Antibody variants against a Xenorhabdus acetyltransferase

A tryptophan, with the largest side chain a protein can offer, lies on a strand of our target, a GCN5 family acetyltransferase from Xenorhabdus. The surrounding surface includes tyrosines, phenylalanines and an acidic loop.

The target sequence is: MLITLTDVNKNNYDAVCDLAVTDDQLDYIAENAYSITQSKFFPSYQTRAICLDGEPVGFFMWVPDDDQRITIWRFMVDKNHQNKGIGRKALSLALDEIRRTDPLKAIGISYDPNNLVAKNLYASFGFVDVGMDEEVEEMLAVIGG

The binder is an antibody Fv, with heavy and light chains that start as: VH: QVQLQESGPGLVKPSETLSLTCTVSGFSFYSNHTHWVRQAPGKGLEWLGVIENQGYTYYNTPFTSRLTISVDTSKNQFSLKLSSVTAADTAVYYCARELAPINNHWGQGTLVTVSS VL: EIVLTQSPDFQSVTPKEKVTITCRASQSVIKLLHWYQQKPDQSPKLLIKHASKLLSGIPSRFSGSGSGTDFTLTINSLEAEDAATYYCQQVQDLPWTFGQGTKLEIK

Residues are numbered sequentially along each chain, not by an antibody convention. All structures and binding outcomes here come from computation, and none has been measured.

The first step makes two swaps in the starting design, heavy Asn53 to Tyr in CDR-H2 and heavy Leu99 to Thr in CDR-H3. Predicted affinity is about the same. One swap adds an aromatic ring and the other puts a small polar side chain in place of a greasy one, but neither design is placed reliably on the target, so there are no contacts to compare. We keep the start.

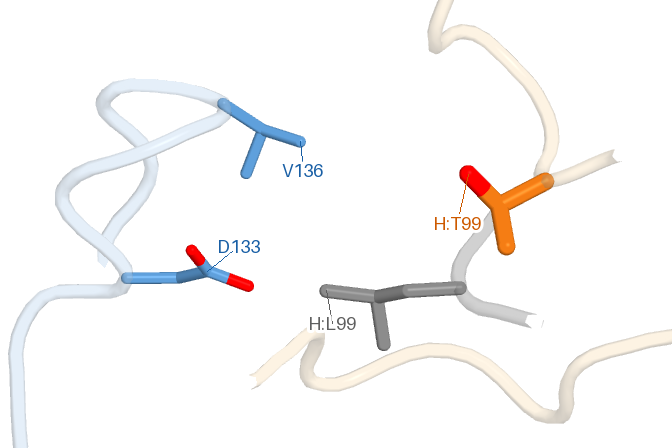
Heavy Leu99 to Thr is shown with target Asp133 and Val136, the old side chain in gray, the new one in orange and the target residues in blue. Throughout, dashed lines are the polar contacts of just the one model drawn; the text goes by what most predictions agree on, which may be fewer bonds.

Next comes light Asp93 to Gly in CDR-L3, which is computed to be unfavorable. Glycine removes a negative charge and loosens the backbone. With the binding geometry still uncertain, we cannot tell whether either effect matters, and Asp stays.

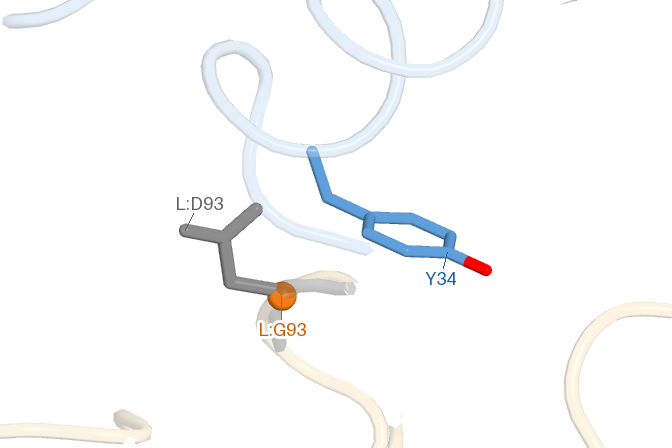
Light Asp93 to Gly appears with target Tyr34, the old binder laid onto the new pose.

With light Leu54 to His in CDR-L2, predicted affinity hardly moves. A hydrophobic side chain becomes a polar ring, yet the antibody has no well-defined position on the target either way. The swap is not kept.

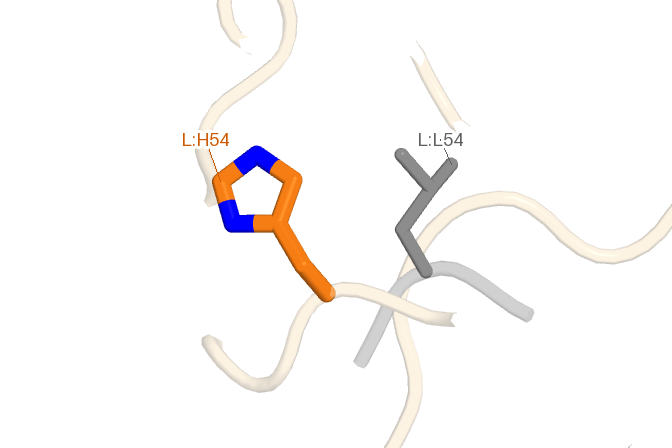
Light Leu54 to His has no target residue close enough to be drawn.

Heavy Asn32 to Glu in CDR-H1 is paired with heavy Tyr56 to Asn in CDR-H2. This variant is expected to be a weaker binder than the start. It gains a charge and loses a broad aromatic face, but without a trustworthy complex no contact explains the decline. Both swaps are dropped.

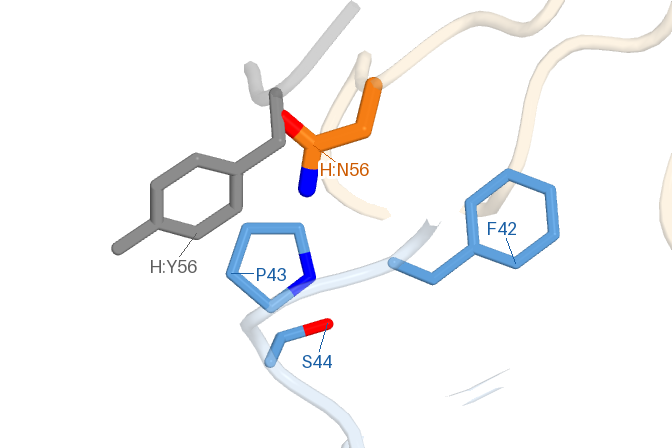
Heavy Tyr56 to Asn is shown with target Phe42, Pro43 and Ser44.

Another step combines heavy Phe29 to Leu in CDR-H1 with heavy Val50 to Trp in CDR-H2, and predicted affinity is lower. One hydrophobic side chain shrinks while another grows considerably. The placement remains uncertain and we cannot separate the two effects, so the start is still the best design so far.

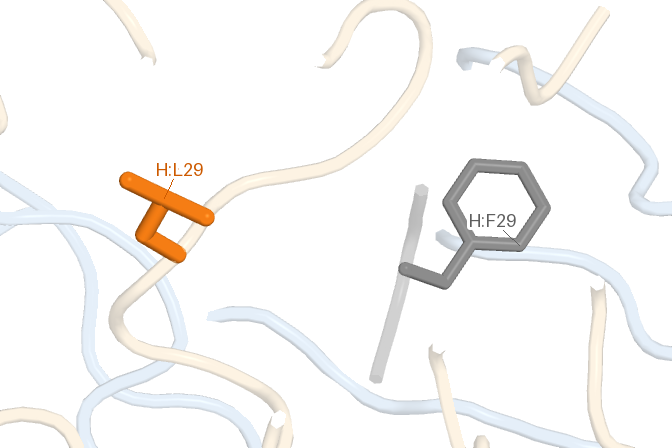
Heavy Phe29 to Leu is shown with the old binder laid onto the new pose and no target residue near enough to draw.

Heavy Ala100 to Pro, a single swap in CDR-H3, is computed to be favorable. The antibody now takes a well-defined position, with heavy Pro100 resting against target Trp73, the tryptophan we began with, and target Arg74. Proline restricts its own backbone, and its ring sits well against aromatic side chains. A reasonable inference is that it both shapes the loop and supplies a packing surface. We carry it forward.

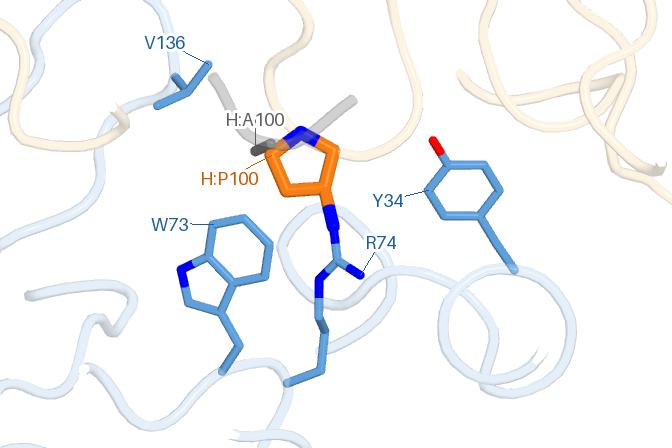
Heavy Ala100 to Pro appears with target Tyr34, Trp73, Arg74 and Val136.

On that background, heavy His33 to Ala in CDR-H1 comes with heavy Ile102 to Gly in CDR-H3. Predicted affinity is higher. Before the swaps, heavy His33 lies against target Gln38, Phe42 and Tyr45 and hydrogen bonds to that tyrosine, whereas Ala only grazes target Phe42. Heavy Ile102 has no lasting target contact, and Gly just brushes target Tyr34. Elsewhere, light His50 settles against target Tyr34, while heavy Pro100 loses its packing with target Arg74 and heavy Pro101 with target Ala30.

A design can therefore give up a hydrogen bond and still improve. Smaller side chains may let the loops seat more comfortably, although neither swap can take the credit alone. Both join the best design so far.

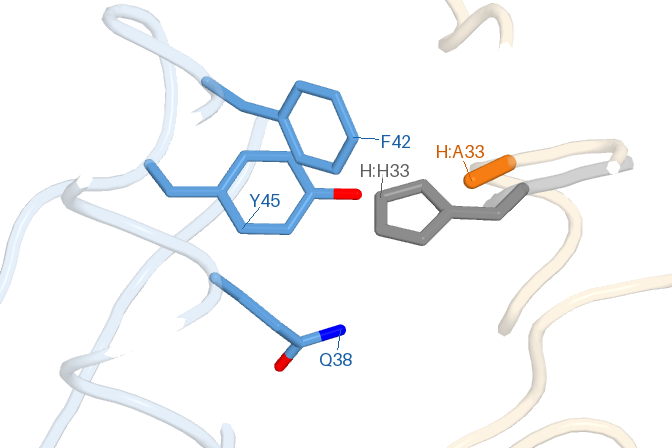
Heavy His33 to Ala is shown with target Gln38, Phe42 and Tyr45.

Heavy Phe29 to Leu now returns alongside heavy Tyr56 to Arg, and the result is expected to be a far weaker binder. Heavy Phe29 in CDR-H1 covers target Gly131, Met132, Asp133 and Leu140, and heavy Tyr56 in CDR-H2 leans on target Pro43. After the swaps, the antibody can no longer be placed with confidence. Flat rings probably suit these surfaces better than a branched or a long charged side chain, but neither position is ever changed alone. We retain both rings.

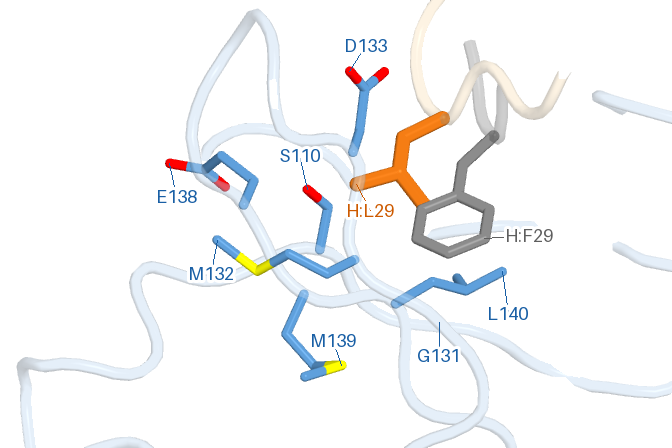
Heavy Phe29 to Leu is drawn among target residues including Gly131, Met132, Asp133 and Leu140.

Heavy Ser31 to Gly in CDR-H1 is computed to be roughly neutral. Either residue makes only glancing contact with target Asp65. Farther away, heavy Phe27 meets target Leu140, heavy His105 hydrogen bonds to target Asp133, and light Ser56 packs against target Glu137. In exchange, heavy Tyr30 loses a hydrogen bond to target Glu138, and light His50 its packing with target Tyr34. The gains and losses may cancel, and Ser stays.

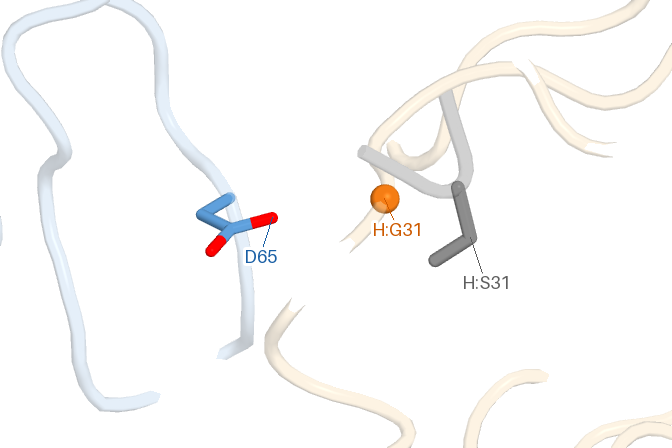
Heavy Ser31 to Gly appears beside target Asp65.

Predicted affinity is lower after light Ile30 to Ala in CDR-L1. Ile reaches target Tyr13 on a helix, while Ala keeps no consistent contact with the target. Here trimming seems to remove useful hydrophobic packing and bring nothing in return, so we keep Ile.

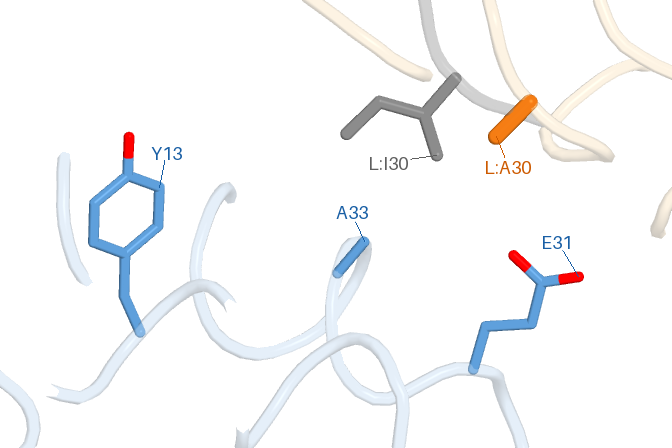
Light Ile30 to Ala is shown with target Tyr13, Glu31 and Ala33.

Together, light Ser56 to His in CDR-L2 and light Asp93 to Glu in CDR-L3 leave predicted affinity essentially unchanged. His preserves the hydrogen bond to target Glu137 and adds packing against it. Glu loses the salt bridge that Asp makes with target Lys40 and merely skims target Phe41, so conserving a charge does not guarantee conserving its partner. The two effects may offset each other or both be small. Neither swap is carried forward.

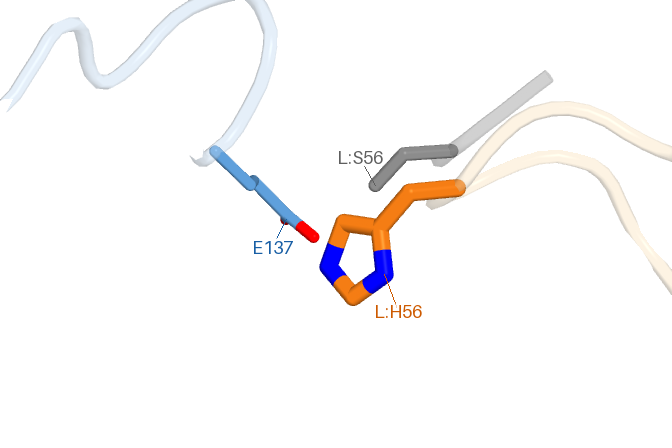
Light Ser56 to His appears beside target Glu137.

After heavy Gln54 to Arg in CDR-H2, the antibody is expected to bind about as well as before. Both side chains lie against target Pro64. Arg also brings its positive charge near target Lys105, a likely penalty that may be balanced by heavy Pro100 regaining its packing with target Arg74. Gln remains.

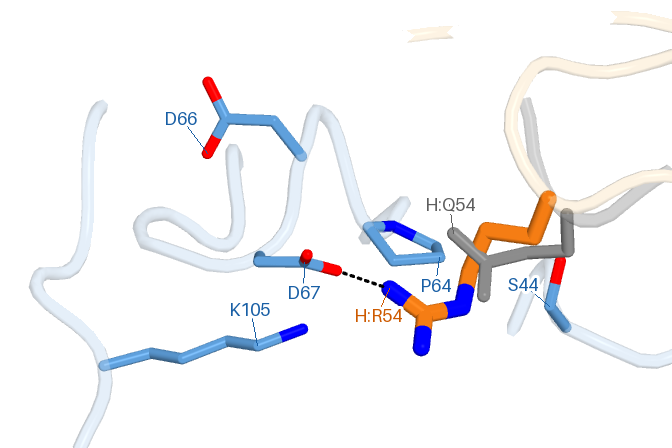
Heavy Gln54 to Arg is shown with target Ser44, Pro64, Asp66, Asp67 and Lys105.

The pairing of heavy Glu52 to Gln in CDR-H2 with heavy Pro100 to Val in CDR-H3 is computed to be unfavorable. In the best design so far, heavy Glu52 rests on target Phe42 and hydrogen bonds to target Ser44, while heavy Pro100 only lightly touches target Val136. The variant has no dependable binding geometry. This fits the idea that proline helps through loop shape, though losing the charge of Glu could also be responsible. Both swaps are set aside.

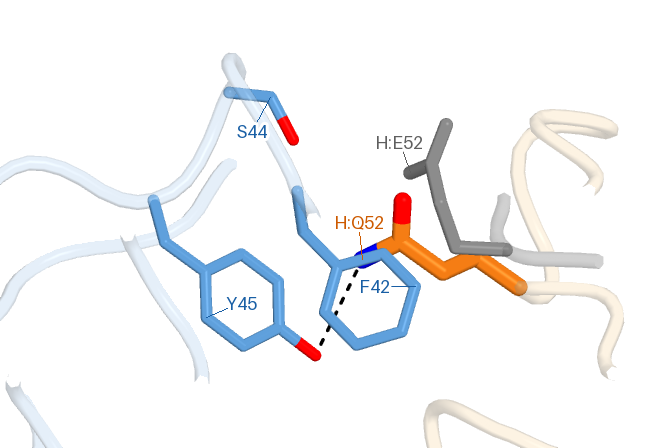
Heavy Glu52 to Gln appears with target Phe42, Ser44 and Tyr45.

With heavy Asn104 to Ile in CDR-H3, predicted affinity is far higher, and the swap is kept. Neither residue holds a contact with the target, so direct contacts do not explain the gain. Elsewhere, heavy Tyr30 gains packing with target Thr71 and Asp133, and heavy Arg97 forms a salt bridge with target Glu135. Heavy Tyr30 also gives up its hydrogen bond to target Glu138, and light His50 its packing with target Glu31. Perhaps the branched, hydrophobic Ile steadies the base of CDR-H3 and so repositions its neighbors.

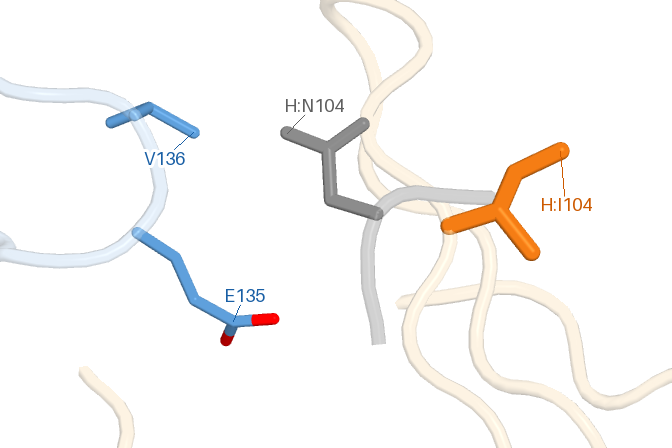
Heavy Asn104 to Ile is shown with target Glu135 and Val136.

This variant is the best overall. It carries heavy His33 to Ala, Ala100 to Pro, Ile102 to Gly and Asn104 to Ile, with the light chain unchanged. Its interface is modelled with confidence, and it is expected to be a far stronger binder than the start.

Its sequences are: VH: QVQLQESGPGLVKPSETLSLTCTVSGFSFYSNATHWVRQAPGKGLEWLGVIENQGYTYYNTPFTSRLTISVDTSKNQFSLKLSSVTAADTAVYYCARELPPGNIHWGQGTLVTVSS VL: EIVLTQSPDFQSVTPKEKVTITCRASQSVIKLLHWYQQKPDQSPKLLIKHASKLLSGIPSRFSGSGSGTDFTLTINSLEAEDAATYYCQQVQDLPWTFGQGTKLEIK

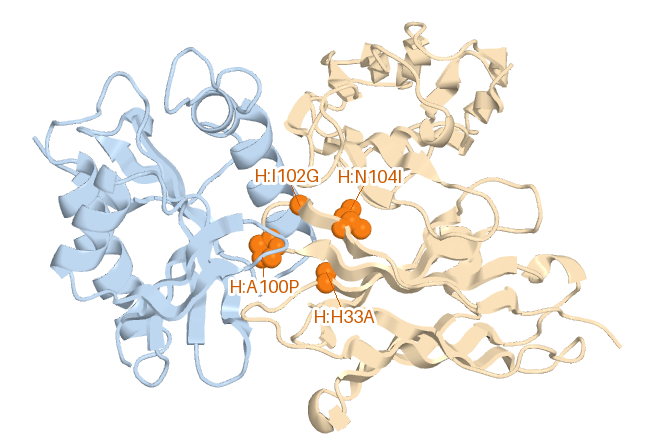
The whole final complex shows the target in pale blue and the binder in pale orange, with side chains that differ from the start as orange spheres.

The predictions favor a CDR-H3 shaped to fit around target Trp73. Heavy Pro100 and Pro101 pack against that ring, the backbone of heavy Pro100 hydrogen bonds to target Gln38 and Arg74, and heavy Ile104 appears to help indirectly. Heavy Glu98 hydrogen bonds to target Tyr34 and Gln38, while small residues at heavy 33 and 102 are favored as a pair.

On either side, the modelled interface uses aromatic rings: heavy Phe29 and Tyr30 on the target strands around Asp133 and Leu140, and heavy Tyr56 and Tyr58 on target Pro43 and Phe41. Hydrophobic light Leu32, Val91 and Leu94 cover the helical surface at target Tyr34 and Phe41, and Ile is preferred to Ala at light 30. Positive side chains meet acids, heavy Arg97 with target Glu135 and light Lys53 with target Glu31, whereas one near target Lys105 brings no predicted gain.

The predictions argue against Gly at light 93 and, on the evidence of paired swaps only, against replacing heavy Phe29, Glu52 or Tyr56. Above all, they favor keeping Pro at heavy 100 and Ile at heavy 104.